An arginine projecting from a helix is the landmark of this binding site, with more arginines and a small hydrophobic patch nearby. It belongs to our target, a bacterial LytTR family transcriptional regulator.

The target sequence is: MHSQYCTSGKIPGKVFIKDGERCWIVNPDEIFLLESERNYSRVYFQNNKPLVYKSLIAVEGRIDPSKFVRVNRRQIINLDFIKSTRMSPDSSMILILQNGATVEVSRRNVQRLKSVLSF

The binder is a 124-residue nanobody, which starts as: QVQLVESGGGLVQAGDSLRVSCAGSGFIFILYRMGWFRQAPGKEREFVASIIDDENTNYADSVRGRFTISRDNAESMMYLQMNSLKPEDTAVYYCAASSVPRDGELREEDINYWGQGTQVTVSS

Computed backbone of the complex, before any changes:
């Protein structure tokens, strides 16, 4: 497939993600994890994890901030993909995502995130 | 769509008090560190105050003891109570929101969203 869809084009409700020769047109709501990796952000959706040359702050501008939460300096998660949570022995909070991945919530955010997740 | 909307600015005399407010929408308000910056004519924008919660506030030295930052998470509001105003407090005051969990001062490089600003003028 040609990469003609991998421009900065305007498809409403989608984001374009290019990593080398590969290109994805992604519904942002399918993204479950964003992770800082030096000067890049790694974008996780389905079975893919391309790198984009944007900071986490820049990538946050492309997603719905009512559905995504910065959990620590390096990671932003989609609340819709949280499967469960647990407390670690050192009182940090661990989120388990639907795909089994785990992320640690910074101590500053633990109580506030609990209040958002409360039933 | 994220919005930060300031209100409450105006013209006051030195020594007066004034309260400016910021209404936030389109994001999970409680999870953001909120703050105020200000910019006087011909100067760089500078930090004024920030708040995570009632126990975690920071102030620039020039306003400490005179200004009080607060937030109401249920109403998605942040406030700056400015007492003992001086002519050097004259500036456009900007609401700011940051998702970055950094300790210490709120930095411009960590700001996700800015308001449009509200003018505060303090006459002699």

Every structure and binding effect here is predicted by computer, not measured at the bench. Residues are numbered sequentially along each chain, without an antibody numbering scheme.

That arginine is Arg112. In the starting design, our first lead, binder residues Ile30 and Leu31 of CDR1 lie against it, and Leu31 also meets the target's Val69, Leu113 and Val116. From CDR3, Ser99 and Asn112 hydrogen-bond to target Glu60, while Pro101 rests against target Asn72, Arg73 and Arg108. Each mutant is made from the current lead and compared with it.

Would I30F leave the nanobody binding any differently from the starting design? Yes, it is predicted to bind far more weakly. Ile30 presses against target Arg112 and hydrogen-bonds to it through its own backbone. With phenylalanine there, the complex cannot be modelled reliably. The ring may be too bulky for the space, but there are no dependable contacts to confirm that.

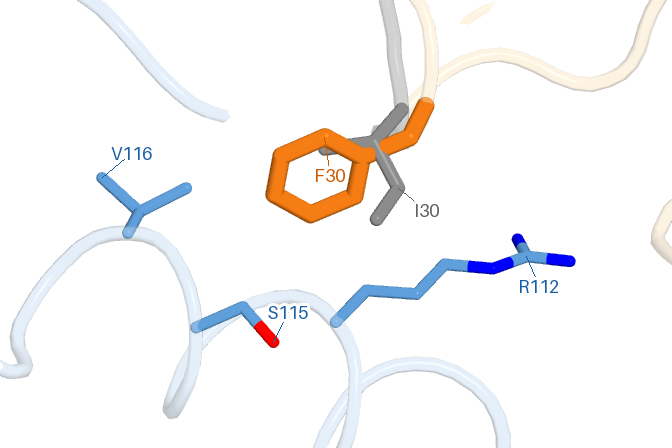
I30F is shown with the old side chain in gray, the new one in orange, and target Arg112, Ser115 and Val116 in blue. Each close-up shows one of several predicted models, with close polar atoms joined by dashes; only those that persist from model to model count as bonds in the text.

Does P101E reduce affinity for the target? No, predicted affinity increases, and this mutant becomes the current lead. Glu101 keeps proline's contacts with target Asn72, Arg73 and Arg108, and adds hydrogen bonds to Ser106 and Asn109. Proline's side chain cannot make such bonds, and a negative charge should suit the neighboring arginines. Together these probably outweigh some packing lost by binder Leu31, Ile52 and Ser99.

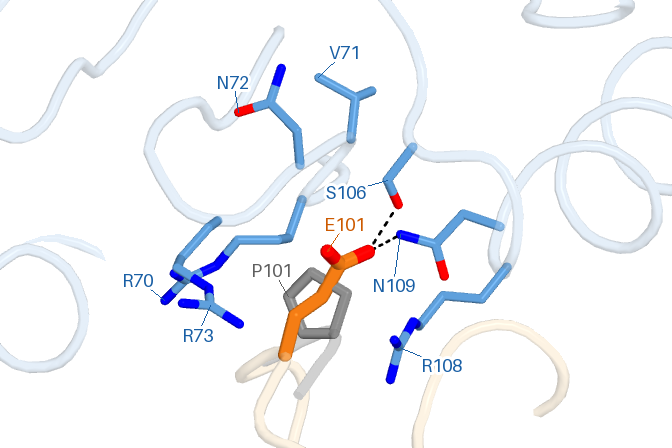
P101E is shown among target Asn72, Arg73, Ser106, Arg108 and Asn109.

After S99Y, how well does the nanobody bind? Far less well than before, according to the prediction. Ser99 offers a small hydroxyl to target Glu60, whereas tyrosine holds its hydroxyl at the far end of a large ring. The mutant has no trustworthy bound arrangement, so crowding is only a plausible guess.

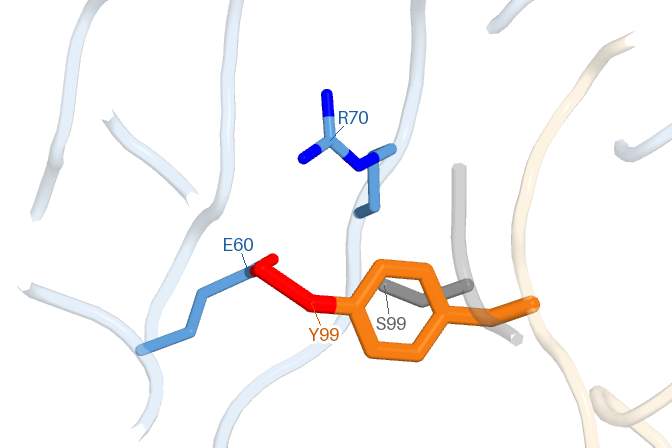
S99Y is shown beside target Glu60 and Arg70.

Does the Y32H mutant outperform the current lead? No, it is predicted to underperform. Tyr32 in CDR1 only grazes target Glu60, Pro65 and Arg112, and histidine grazes Arg112 alone. Elsewhere, binder Tyr113 comes away from target Pro65, although Leu31 regains target Leu113. Tyr32 may help position its neighbors, but its own light contacts explain little.

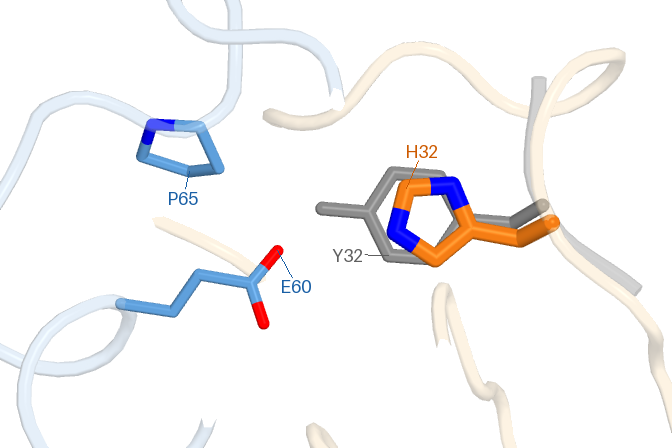
Y32H is shown near target Glu60 and Pro65.

If the binder carried I30G, would binding get stronger? No, it is expected to weaken greatly. Glycine preserves the backbone hydrogen bond to target Arg112 but has no side chain to lay against it, and may also loosen CDR1. Taken with the phenylalanine result, this suggests that position 30 needs a hydrophobic side chain of moderate size.

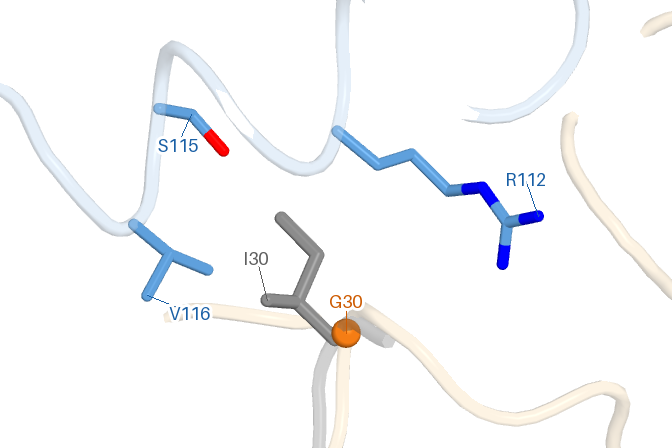
I30G is shown with target Arg112, Ser115 and Val116.

In which direction does I111V shift affinity? In neither, as computed affinity is about the same, and the lead keeps isoleucine. This CDR3 residue only brushes target Ile57, and valine does likewise. Trimming one carbon from such a peripheral side chain apparently costs little.

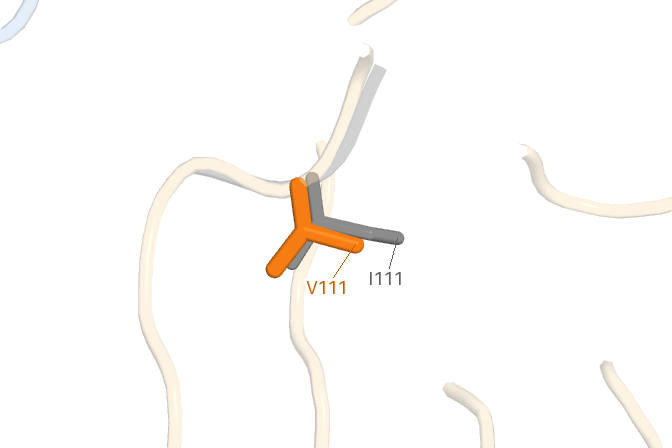
I111V is shown with no target residue close enough to draw.

Would R33D make any difference to binding? Yes, the mutant is predicted to bind more strongly, and R33D joins P101E in the current lead. Arg33 in CDR1 puts a positive charge close to target Arg108. Aspartate instead forms salt bridges with both Arg108 and Arg112, so the likely gain is repulsion turned into attraction. The backbone of binder Ile52, in CDR2, also picks up a hydrogen bond to Arg112, though the binder's framework Arg71 now sits near that same positive charge.

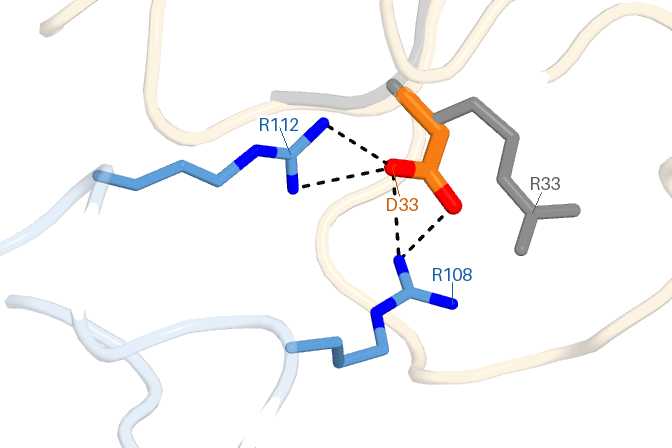
R33D is shown beside target Arg108 and Arg112.

Does S99H reduce affinity? Yes, predicted affinity falls sharply. Histidine retains both of serine's hydrogen bonds, one to target Glu60 and one from the binder backbone to target Arg70, and it adds packing against both partners. Meanwhile, target Ile57 loses contact with binder Asn112 and meets Val100 instead. As with tyrosine, we can infer that a ring is too large here and disturbs CDR3, even when it adds contacts.

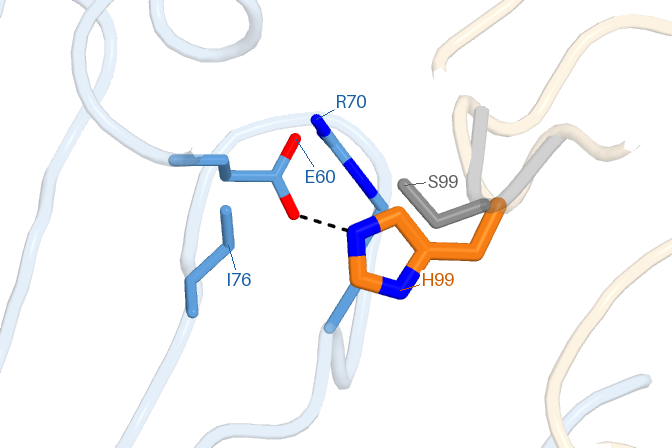
S99H is shown with target Glu60, Arg70 and Ile76.

After N112D, how well does the nanobody bind? The prediction is much poorer binding. The binder's Asn112 lies against target Ile57 and hydrogen-bonds to Glu60. Aspartate has nearly the same shape, but it cannot donate that bond and would set one negative charge against another. This is a likely cause, although the mutant cannot be placed on the target with any certainty.

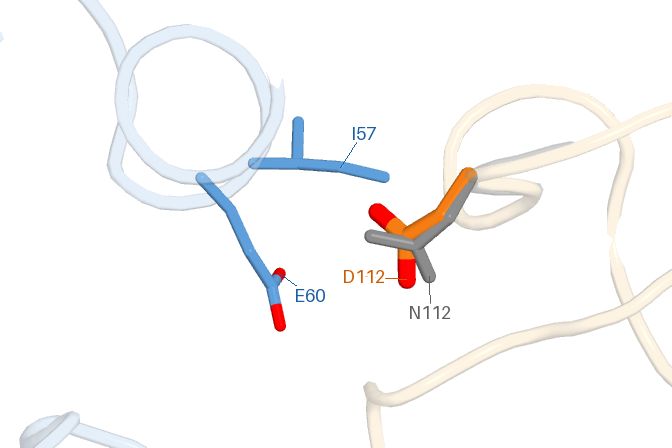
N112D is overlaid on the current lead's pose, beside target Ile57 and Glu60.

Is it fair to say that R102L outperforms the current lead? No, its modelled binding is weaker. Arg102 in CDR3 makes only glancing contact with target Arg108, and leucine just skims Arg73 and Arg108. We might expect removing a positive charge near arginines to help, and these contacts do not explain why it hurts.

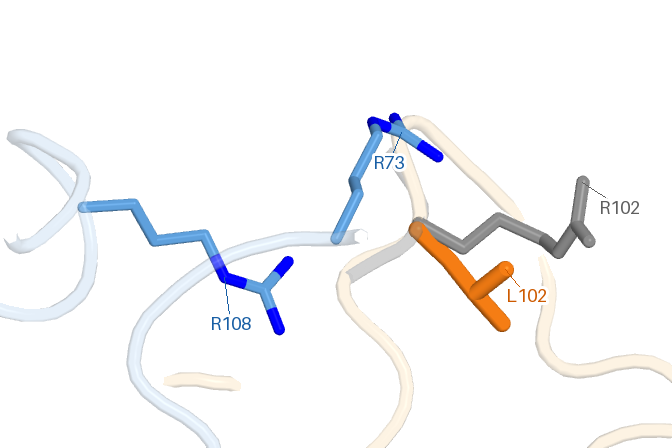
R102L is shown near target Arg73 and Arg108.

If the binder carried L31Y, would it hold the target more tightly? No, its hold is predicted to be far weaker. Leu31 nestles against target Val69, Arg112 and Val116. Tyrosine reaches Arg70 and Leu113 but gives up Val116, and binder Ile52 loses its backbone hydrogen bond to Arg112. A rigid ring with a polar tip seems a poor match for this hydrophobic patch.

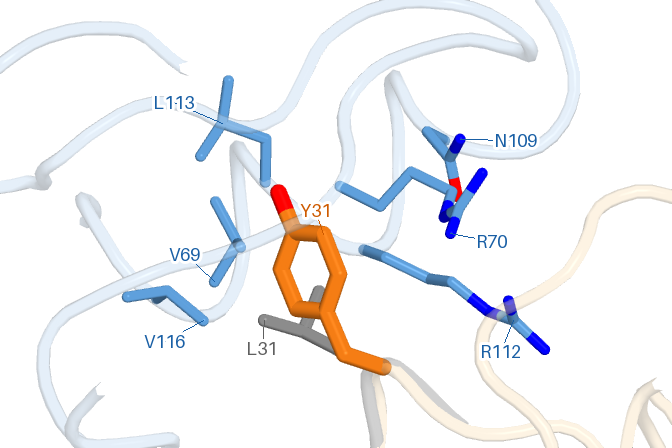
L31Y is shown among target Val69, Arg70, Arg112, Leu113 and Val116.

Which way does D33Y move affinity? Downward, by the prediction. Tyrosine hydrogen-bonds to target Asn109 and Arg112 and leans on the latter, but aspartate's salt bridges to Arg108 and Arg112 disappear, as does the backbone bond from binder Ile52. Neutral hydrogen bonds apparently cannot replace a negative charge between these arginines.

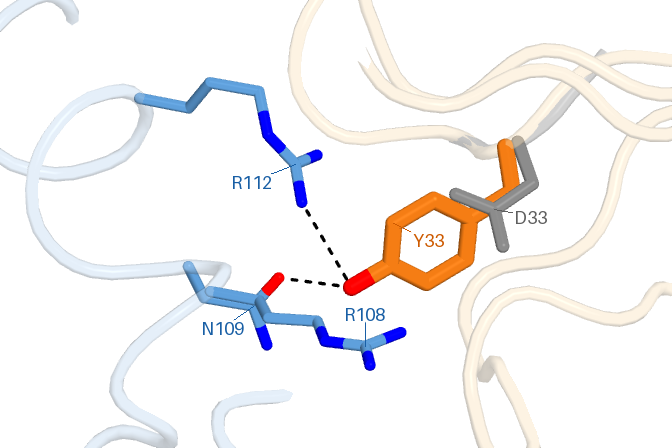
D33Y is shown with target Arg108, Asn109 and Arg112.

Would L31M leave the nanobody binding any differently? Yes, it is predicted to bind far more strongly, so the current lead now carries L31M/R33D/P101E. Methionine keeps leucine's contacts with target Val69, Arg112 and Val116, including the backbone hydrogen bond to Arg112, and extends to Asn109 and Leu113. Binder Ile30 and Ile52 also settle back against target Arg112 and Arg108, respectively. A slender, flexible chain can probably follow the contours of this patch better than branched leucine or rigid tyrosine.

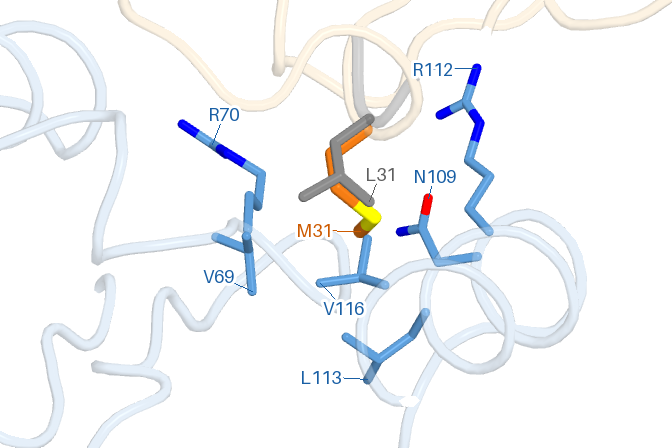
L31M is shown among target Val69, Asn109, Arg112, Leu113 and Val116.

Does D103L reduce affinity? No, computed affinity seems steady, and the lead is unchanged. Asp103 in CDR3 is only just within reach of target Arg73, and leucine makes no lasting contact. Binder Ile28 gains a backbone-to-backbone hydrogen bond with target Pro65, while Glu101 loses its bond to the backbone of target Arg73, changes that may offset each other.

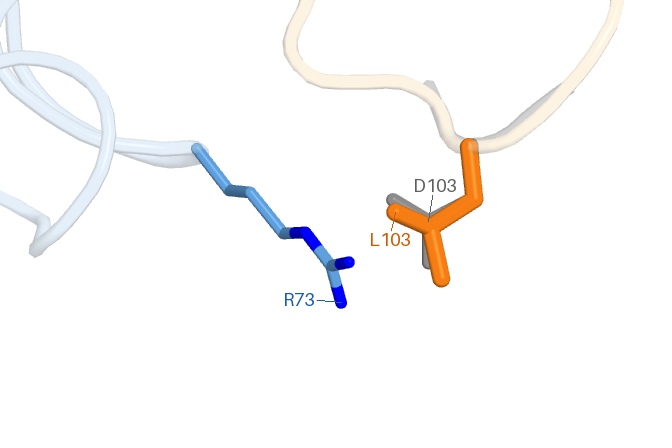
D103L is shown near target Arg73.

After E101V, how well does the nanobody bind? It is expected to bind far less well. Glu101 hydrogen-bonds with target Arg73, Ser106 and Asn109, whereas valine keeps only a nonpolar contact with Arg108. Binder Ile30, Met31 and Ile52 lose contacts too. New salt bridges from binder Asp53 and Asp54 to target Arg108 and Arg112 do not make up the difference, which suggests that glutamate helps seat the whole interface.

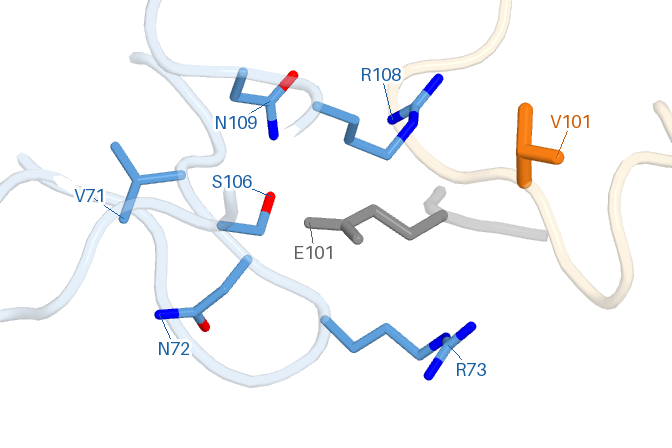
E101V is shown among target Asn72, Arg73, Ser106, Arg108 and Asn109.

Does the D103W mutant outperform the current lead? No, the two are predicted to be on par, and aspartate stays. Tryptophan trades a faint touch on target Arg73 for packing against Arg108, but binder Ile52 loses that same arginine and Glu101 loses target Asn72. Together with the leucine result, this points to a tolerant position at the rim.

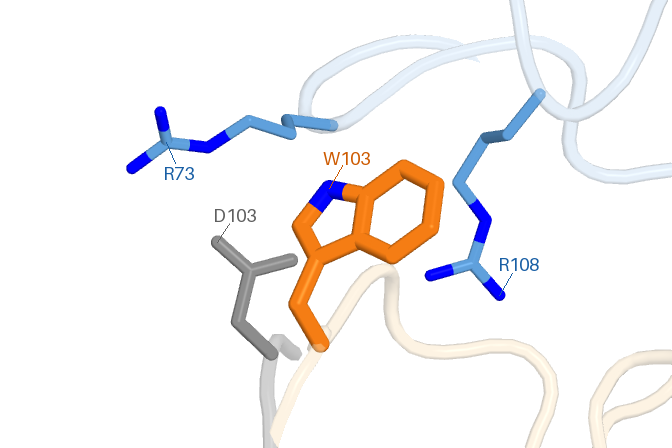
D103W is shown beside target Arg73 and Arg108.

If the binder carried R107E, would binding get stronger? No, modelled binding stays about the same, and the substitution is not kept. Neither arginine nor glutamate at this CDR3 position makes a persistent contact with the target. Even at an arginine-rich site, added negative charge seems to need a partner within reach.

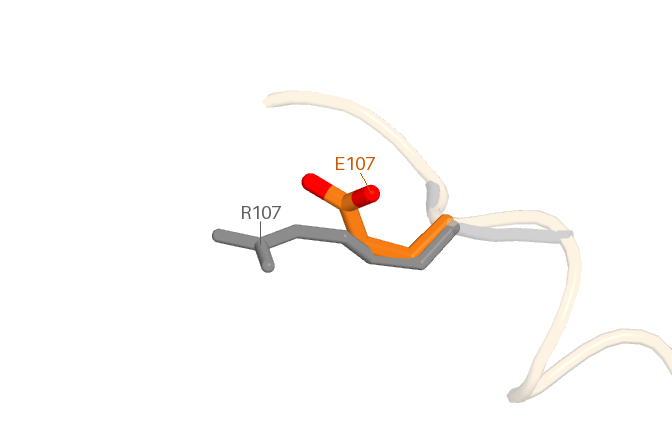
R107E is shown with no target residue near enough to include.

In which direction does E101R shift affinity? Steeply downward, the prediction says. Of glutamate's network, arginine retains only a hydrogen bond to target Asn109, and it brings a positive charge close to target Arg112. Target Arg108 also switches its salt bridge from binder Asp33 to Asp103. Proline, valine and arginine all trail glutamate here, consistent with a need for a negatively charged hydrogen-bond acceptor.

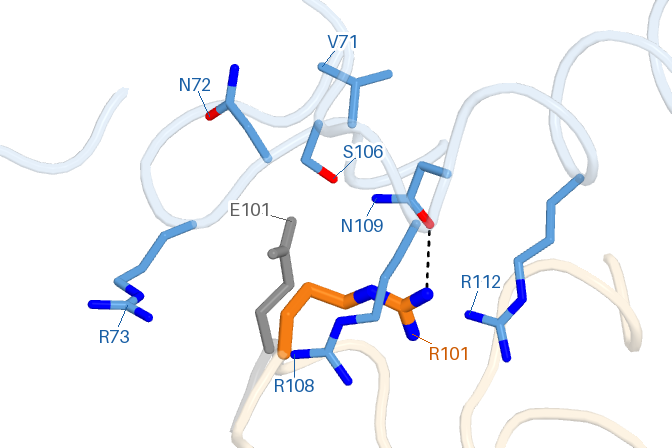
E101R is shown among target Arg73, Ser106, Arg108, Asn109 and Arg112.

The best design overall is L31M/R33D/P101E, which is predicted to bind far better than the starting nanobody and has a confidently modelled interface.

Its sequence is: QVQLVESGGGLVQAGDSLRVSCAGSGFIFIMYDMGWFRQAPGKEREFVASIIDDENTNYADSVRGRFTISRDNAESMMYLQMNSLKPEDTAVYYCAASSVERDGELREEDINYWGQGTQVTVSS

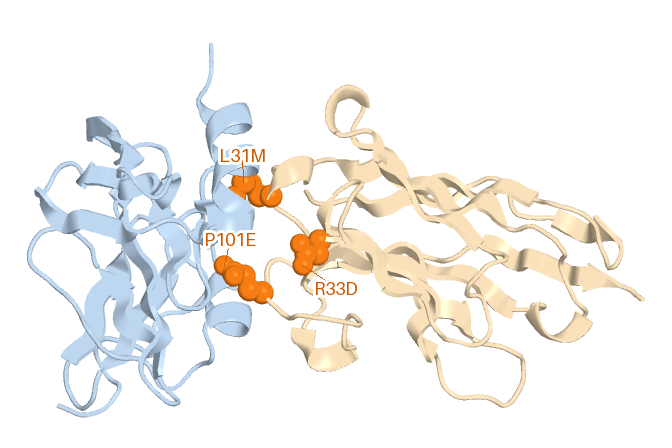
The final complex is shown with the target in pale blue, the binder in pale orange, and the side chains changed by L31M/R33D/P101E as orange spheres.

What, then, does this target want from a binder? The predictions favor acidic side chains placed directly among its arginines: Asp33 bridging target Arg108 and Arg112, and Glu101 bonding with target Arg73, Ser106 and Asn109. They favor flexible, hydrophobic Met31 across the target's Val69, Leu113 and Val116, with medium-sized Ile30 against Arg112. Opposite target Glu60, they favor compact, neutral hydrogen-bond donors, the binder's Ser99 and Asn112.

The same predictions argue against aromatic rings at binder positions 30, 31 and 99, glycine at 30, an acid at 112, and any loss of negative charge at 33 or 101. Binder Tyr32 and Arg102 appear worth keeping despite their light contacts, while the substitutions tried at 103, 107 and 111 make little predicted difference.